Binder design review: lipid A 3-O-deacylase

The target is lipid A 3-O-deacylase from Thermodesulfobacteriota.

Target sequence: MVTAALARRIGAYEDKASFEIEGQIVKHFNIQTHWELNALIVARWEAFWWDDVLDTSVAFGLGPSYAADEPEIETEIYGDTSQFMIYWMLELALGLPDYPRVALITRIHHRSDAFGLIADEGGSNALAFGLKWRF

Starting binder sequence: NDDEVVLVFPPDTPISREEMIAILDTIQEAVRDIEEAIEEAEEDDDDDDDHDEAIKILRALLDVLKLLQLMVQIALFLSQ

In silico complex, binder last:
């Protein structure tokens, strides 16, 4: 599956931490093509002693997830309870100080219908690699 | 200027608990290998500035791997 996301910083604590909101559109390319929409609040830690060599941050995001089937409008009602879940992710972002607009990212993310934090037997984890572009 | 675009490409693959444990084991081996490389480089100290910069890069890589290790450990805890 492929994800495109847009995030905005909504707060900061000095040059050490930031808080963001992030919206995601996820396209699943399996036999049943469908979309997933995610919205997250993200907390990011940005201060590491080695940042002058490798611009590093780690983040945790949490929020609602909605899975939409095609065609979108006619099937929405059938999937309401199974289509809404809780999404969390852990992110490591690495960039070069000379190229501050771009970072290579890796995420572990999880989608579950029961908060995903306690006794989650039915959720799934995924590993993702991507690029972050700041503009 | 505050907006960001994140692109995530395949393979965004479901990953089992067993696969996360295997990734954790691989990271732990890499951490040990880098720790050994740093220890060997420090025993050969009093070298020039290029040697000291190489050690700094190795320590940064070590600490990045430890962050990744922690990230996988947290994921295993949250998904138990």
């Amino acid at each position: 599956m492929v994800t495109a996301a847009l995030a905005r910083r909504i707060g900061a604590y000095e040059d050490k931490a930031s808080f963001e909101i992030e919206g995601q559109i996820v396209k699943h390319f399996n036999i049943q093509t469908h979309w997933e929409l995610n919205a997250l609040i993200v907390a990011r830690w940005e201060a590491f002693w080695w940042d002058d060599v490798l611009d590093t941050s780690v983040a945790f995001g949490l929020g609602p997830s909605y899975a939409a089937d095609e065609p979108e409008i006619e099937t929405e009602i059938y999937g309401d309870t199974s289509q809404f879940m809780i999404y969390w992710m852990l992110e490591l972002a690495l960039g070069l100080p000379d190229y501050p607009r771009v970072a290579l990212i890796t995420r572990i993310h999880h989608r579950s219908d029961a908060f995903g934090l306690i006794a989650d037997e039915g959720g799934s984890n995924a590993l993702a690699f991507g690029l972050k572009w700041r503009f | 200027n505050d907006d960001e675009v994140v692109l995530v490409f395949p393979p965004d693959t479901p990953i089992s608990r067993e696969e996360m444990i295997a990734i954790l084991d691989t990271i732990q081996e890499a951490v040990r290998d880098i720790e050994e490389a740093i220890e060997e480089a420090e025993e050969d100290d009093d070298d020039d500035d290029d040697h000291d910069e190489a050690i700094k890069i190795l320590r940064a890589l070590l600490d990045v791997l430890k962050l990744l290790q922690l990230m996988v450990q947290i994921a295993l805890f949250l998904s138990q």

All structures here are predictions, and the binding outcomes are computed from their interfaces rather than measured.

The first candidate makes the binder replacements D2->W, I15->F and R59->V, and comes out behind the starting design in the prediction. W2 lies against target L6, A7, R8 and F135. In a binder loop, F15 keeps isoleucine's backbone hydrogen bond to target N125 and also reaches target I108 and L127. V59, in the binder's second helix, still meets target W49. These added and retained contacts do not explain the setback.

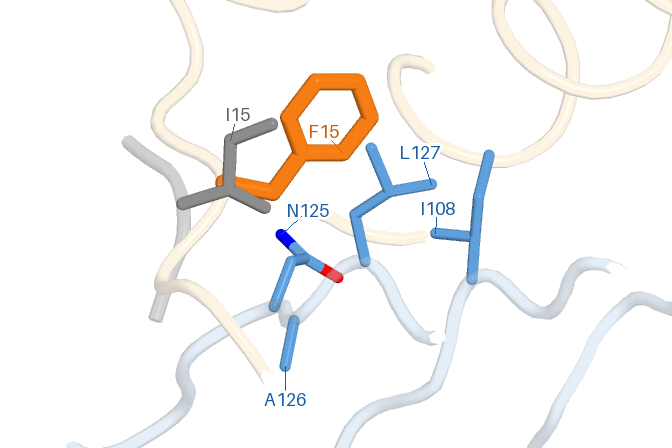
I15->F beside target I108, N125, A126 and L127, with the old side chain gray, the new one orange and target residues blue. Only one of the repeated predictions is pictured each time, with dashes for its possible hydrogen bonds; the text counts only contacts that most of the models share.

Combining K56->E, A75->Y and S79->R in that helix is predicted to diminish binding sharply. In the incumbent, the best design so far, K56 forms a salt bridge with target D52, A75 sits against target W88 and I108, and S79 hydrogen-bonds to target N125. The candidate cannot be placed reliably on the target. Charge repulsion at 56 and crowding at 75 or 79 are plausible causes, but cannot be separated.

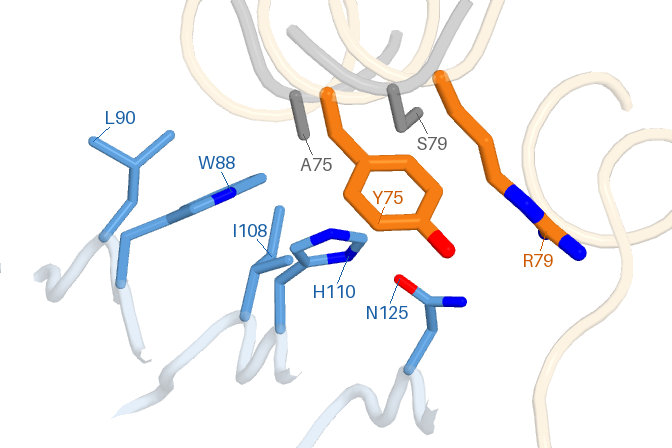
A75->Y and S79->R with target W88, L90, I108, H110 and N125.

With D3->S, I57->F and L67->V, the prediction is about level. S3, in the binder's strand, preserves the backbone hydrogen bond to target F135. The shorter V67 keeps target W50 but loses F48 and V58, while F57 finds target L54, so gains and losses may cancel.

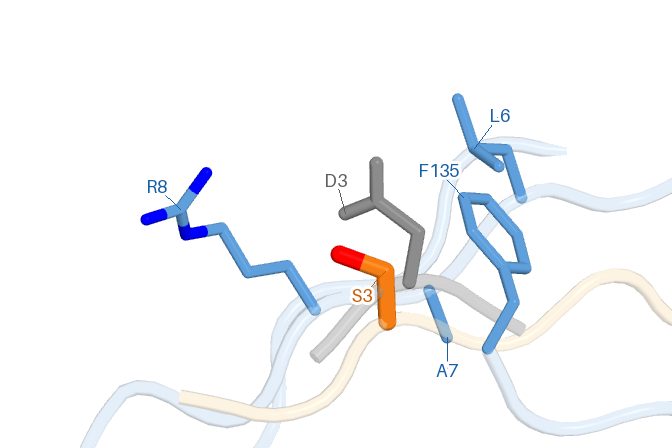
D3->S near target L6, A7, R8 and F135.

A candidate carrying D2->W, L7->Y and L78->F comes out behind in the prediction. W2 only grazes the target here, Y7 repeats leucine's backbone bond to target L131, and F78 rests on target W88 as leucine does. The aromatic rings bring no new steady partners, and binder A75 loses its contact with W88.

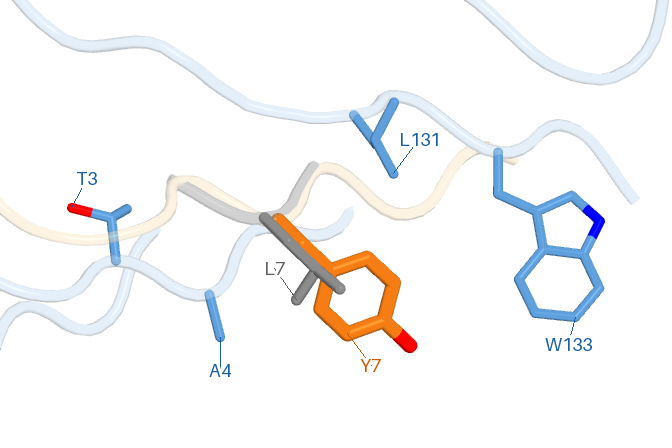
L7->Y with target T3, A4, L131 and W133.

The single replacement V6->T is predicted to boost binding. Threonine keeps valine's backbone bond to target A5 and its contact with target I105, and adds a hydrogen bond to target K132. Binder D2 also gains a backbone bond to target R9. The benefit probably comes from retaining a branched, strand-friendly shape while offering a hydroxyl to a polar neighbor. T6 is carried forward.

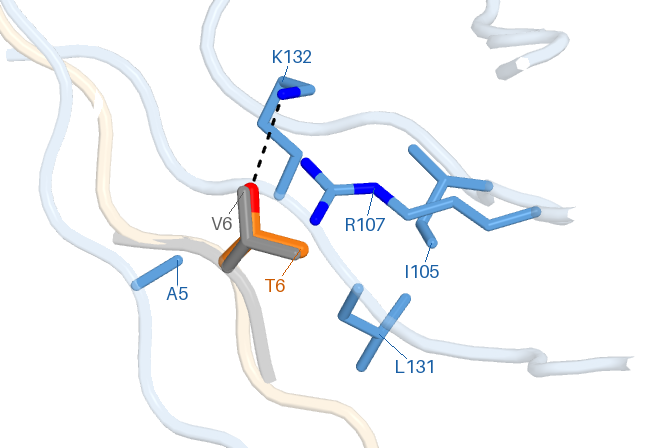
V6->T among target A5, I105, R107, L131 and K132.

On its own, A60->F comes out far behind in the prediction. Alanine sits against target W50, and phenylalanine touches both W49 and W50. However, nearby helix contacts disappear: binder K56 with target D52, binder R59 with target W49, and binder V64 with target L94. The ring seems too large to let the helix settle in its previous position.

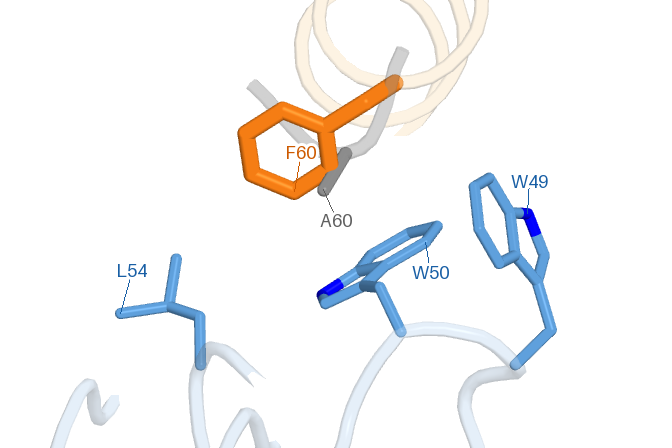
A60->F next to target W49, W50 and L54.

Together, T6->I, P11->N and A75->P leave predicted binding essentially unchanged, although the strand pairing shifts. I6 bonds to the backbone of target W133 instead of A5 and lies against target F135, while binder E4 takes over D3's backbone bond to F135. N11 gains a backbone bond to target F129, and P75 retains target I108 but not W88. The shifted arrangement offers no evident advantage.

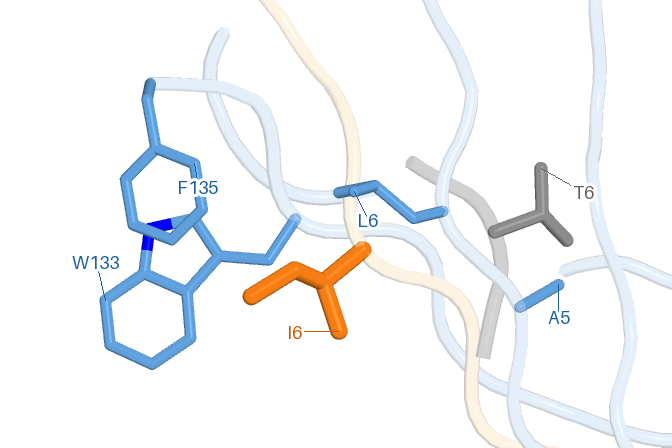
T6->I with target A5, L6, W133 and F135, the old binder laid onto the new pose.

The set D2->N, E4->T and V8->D comes out ahead in the prediction. N2 keeps the backbone bond to target R9 without the salt bridge. T4 gives up salt bridges to target K132 and R134 but still touches both, adds target W133, and removes a negative charge near target E20. D8 holds valine's contacts with target T3. Relief of repulsion might contribute, though no replacement is tested alone. All three enter the incumbent.

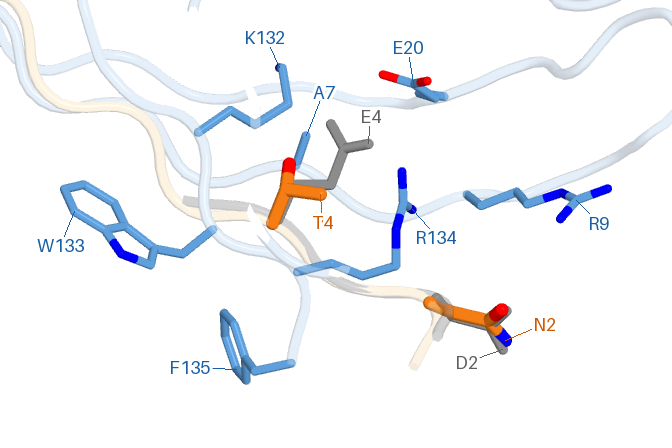
E4->T and D2->N with target A7, R9, E20, K132, W133, R134 and F135.

Q80->N makes no appreciable difference to the prediction. Glutamine at the binder's C-terminus only brushes target A119, and asparagine has no lasting partner, which suggests this position contributes little.

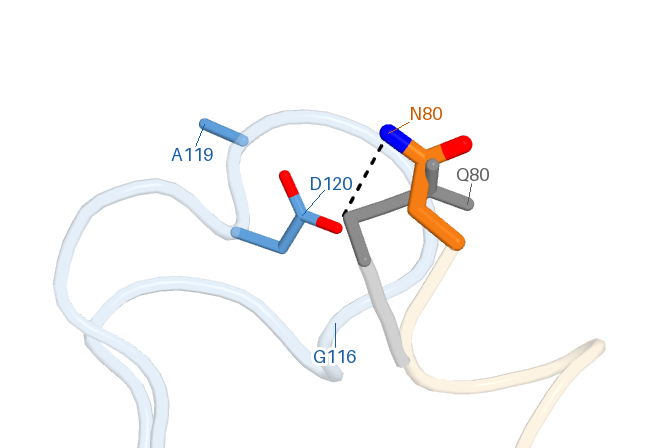
Q80->N near target G116, A119 and D120.

For V72->I, predicted binding holds steady. The longer helix side chain turns a glancing contact with target I108 into a firmer one, apparently too small a gain to matter.

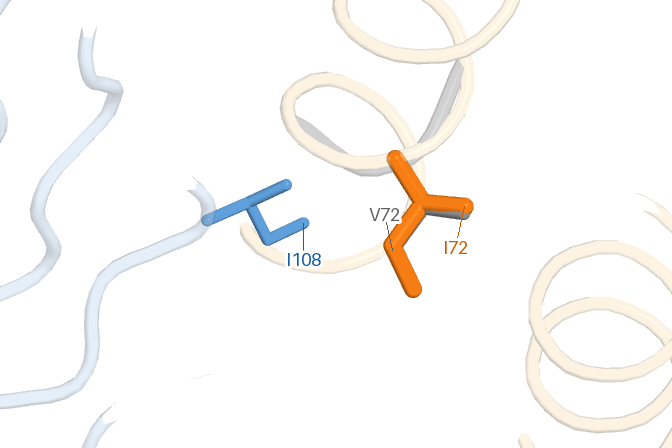
V72->I beside target I108.

The replacements L7->M, I57->F and A60->L are predicted to diminish binding. M7 keeps the backbone bond to target L131 but loses target A4, and F57 finds no steady partner. L60 still meets target W50, yet binder K56 loses target W49 and D52. This echoes A60->F and points to crowding at 60, without isolating it.

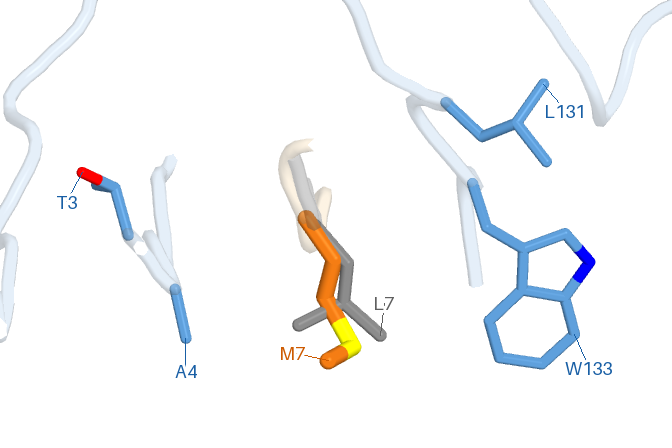
L7->M with target T3, A4, L131 and W133.

Making L7->Y, D8->N and K56->I puts the candidate behind in the prediction. Y7 trades target A4 for V2, and N8 retains aspartate's contacts with target T3. The clearest loss is at 56: lysine touches target W49 and V53 and pairs with D52, whereas isoleucine merely skims W49 and cannot form a salt bridge.

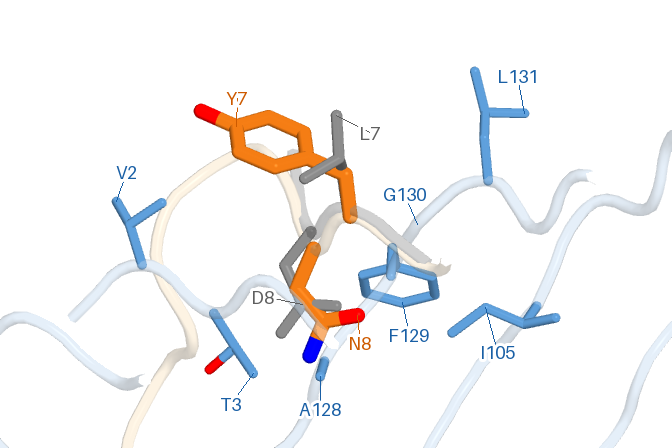
L7->Y and D8->N with target V2, T3, I105, A128, F129, G130 and L131.

D3->K, D8->N and Q80->I together lower predicted binding. K3 keeps its backbone bond to target F135 but forfeits aspartate's salt bridge with target R8, putting a positive charge near an arginine. N8 adds target A128, while binder D12 loses that contact and its backbone bond to target M1. I80 makes only faint contacts. The charge reversal is a reasonable suspect, though both candidates with N8 also trail.

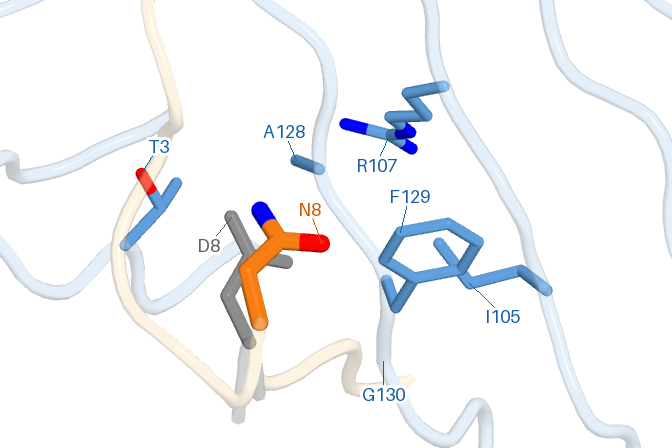
D8->N among target T3, I105, R107, A128, F129 and G130.

A large drop in predicted binding follows K56->L, L67->F and L78->I, and no dependable complex emerges. The incumbent uses K56 for the salt bridge to target D52, L67 against target F48, W50 and V58, and L78 against target W88. Losing the charge while reshaping these hydrophobic contacts may unseat the helix.

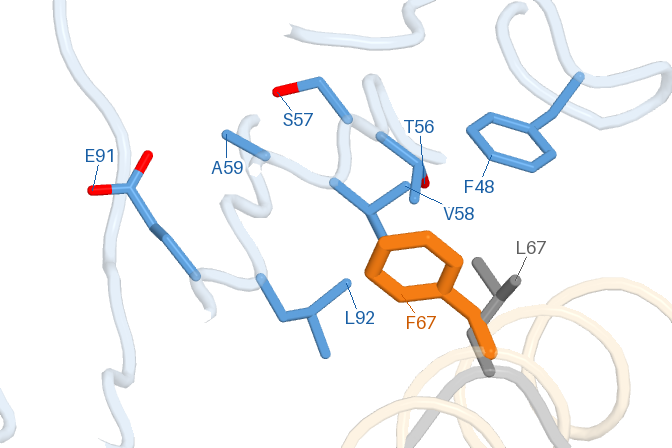
L67->F with target F48, T56, S57, V58, A59, E91 and L92, the variant laid onto the earlier design's pose.

The candidate with N2->K, T4->V and I74->N comes out well behind in the prediction. K2 and V4 maintain backbone bonds to target R9 and A7, respectively, though V4 loses target W133. In the helix, isoleucine's contact with target L90 fades with asparagine. A polar amide facing leucine, or a lysine near target arginines, could account for the decline.

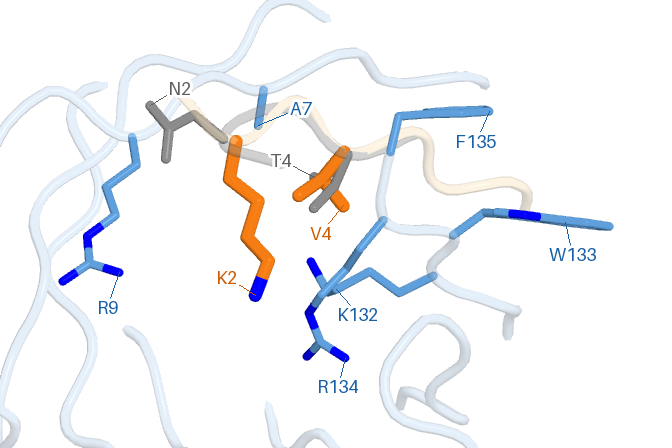
T4->V and N2->K with target A7, R9, K132, W133, R134 and F135.

L7->Y, D12->E and P14->G finish about even with the incumbent in the prediction. Y7 matches leucine's contacts with target A4 and L131, so tyrosine is not necessarily harmful here. E12 exchanges target H109 and A128 for F29 and N30, while binder D8 picks up the vacated pair. G14, like proline, hardly engages the target. The loop appears able to swap partners at little cost.

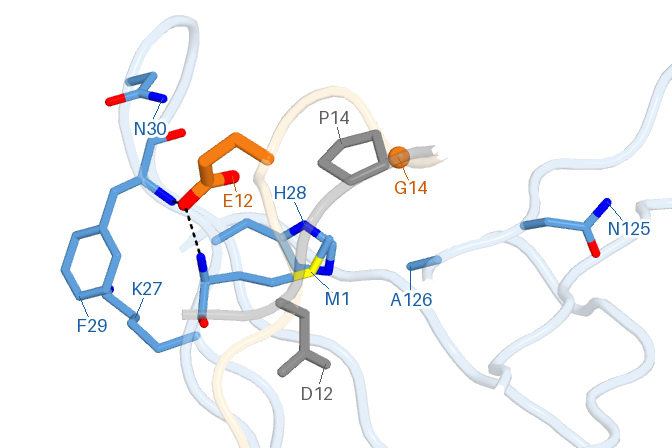
D12->E and P14->G with target M1, K27, H28, F29, N30, N125 and A126, the old binder laid onto the new pose.

Introducing T4->D, L7->I and P10->A is predicted to boost binding. D4 restores a salt bridge to target K132 despite lying near target E20 and E22, so a negative charge at 4 is not in itself a barrier. I7 moves from target A4 to V2 and keeps the backbone bond to L131. Proline at 10 only grazes target F129, whereas A10 forms a backbone bond with target M1 and touches M1 and A128. Alanine has the backbone NH that proline lacks, which may help extend the strand pairing. Binder D8 gains a hydrogen bond to target H109, while T6 loses its bond to target K132 but stays in contact. The three replacements share the credit and are carried forward.

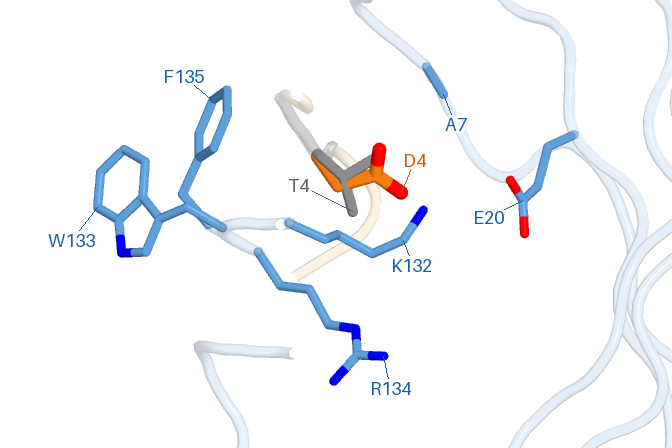
T4->D with target A7, E20, K132, W133, R134 and F135.

Predicted binding stays much the same with N1->I. At the binder's N-terminus, isoleucine adds target R134 to asparagine's contact with F135, to no clear benefit. The incumbent stands.

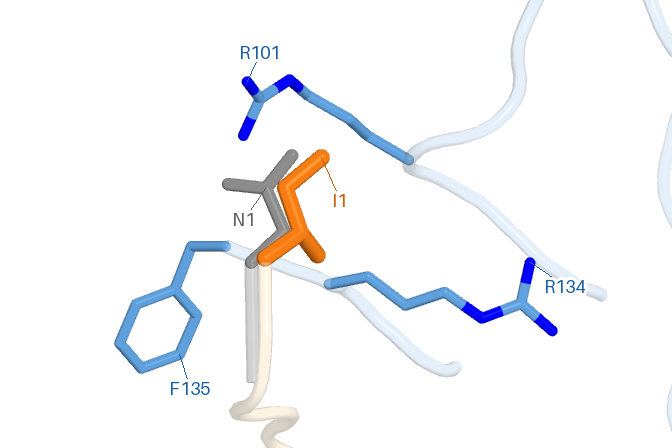
N1->I near target R101, R134 and F135.

The best design differs from the start by D2->N, E4->D, V6->T, L7->I, V8->D and P10->A. It comes out far ahead of the start in the prediction, with a confidently modelled interface.

Final binder sequence: NNDDVTIDFAPDTPISREEMIAILDTIQEAVRDIEEAIEEAEEDDDDDDDHDEAIKILRALLDVLKLLQLMVQIALFLSQ

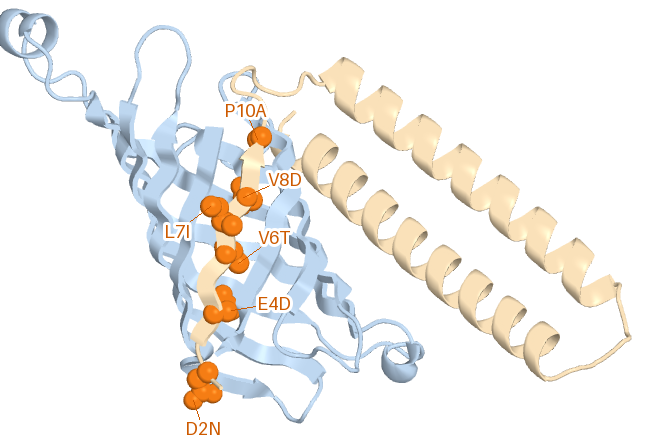
The whole final complex, with the target pale blue, the binder pale orange and side chains that differ from the start as orange spheres.

The predictions favor a binder whose residues 2 to 10 pair through the backbone with target M1 to R9 on one side and F129 to F135 on the other. Every retained replacement lies in this stretch. Threonine at 6, beside target I105 and K132, has the most direct support. Asparagine at 2, aspartates at 4 and 8, isoleucine at 7 and alanine at 10 are supported only in combination. Aspartate at 3 complements target R8, and isoleucine at 15 holds the following loop against target N125 to L127.

Along the second helix, the predictions favor lysine at 56 for target D52, a small residue at 60 against target W50, and aspartate at 63 hydrogen-bonded to target W49. Aliphatic side chains at 64, 67, 68, 71, 74, 75 and 78 cover the hydrophobic surface running from target F48 and W50 to W88, L90, L92 and I108. Bulk at 60 is the clearest thing to avoid. Removing the charge at 56, placing lysine at 2 or 3, and making 74 polar also look unfavorable, although each is seen only alongside other replacements.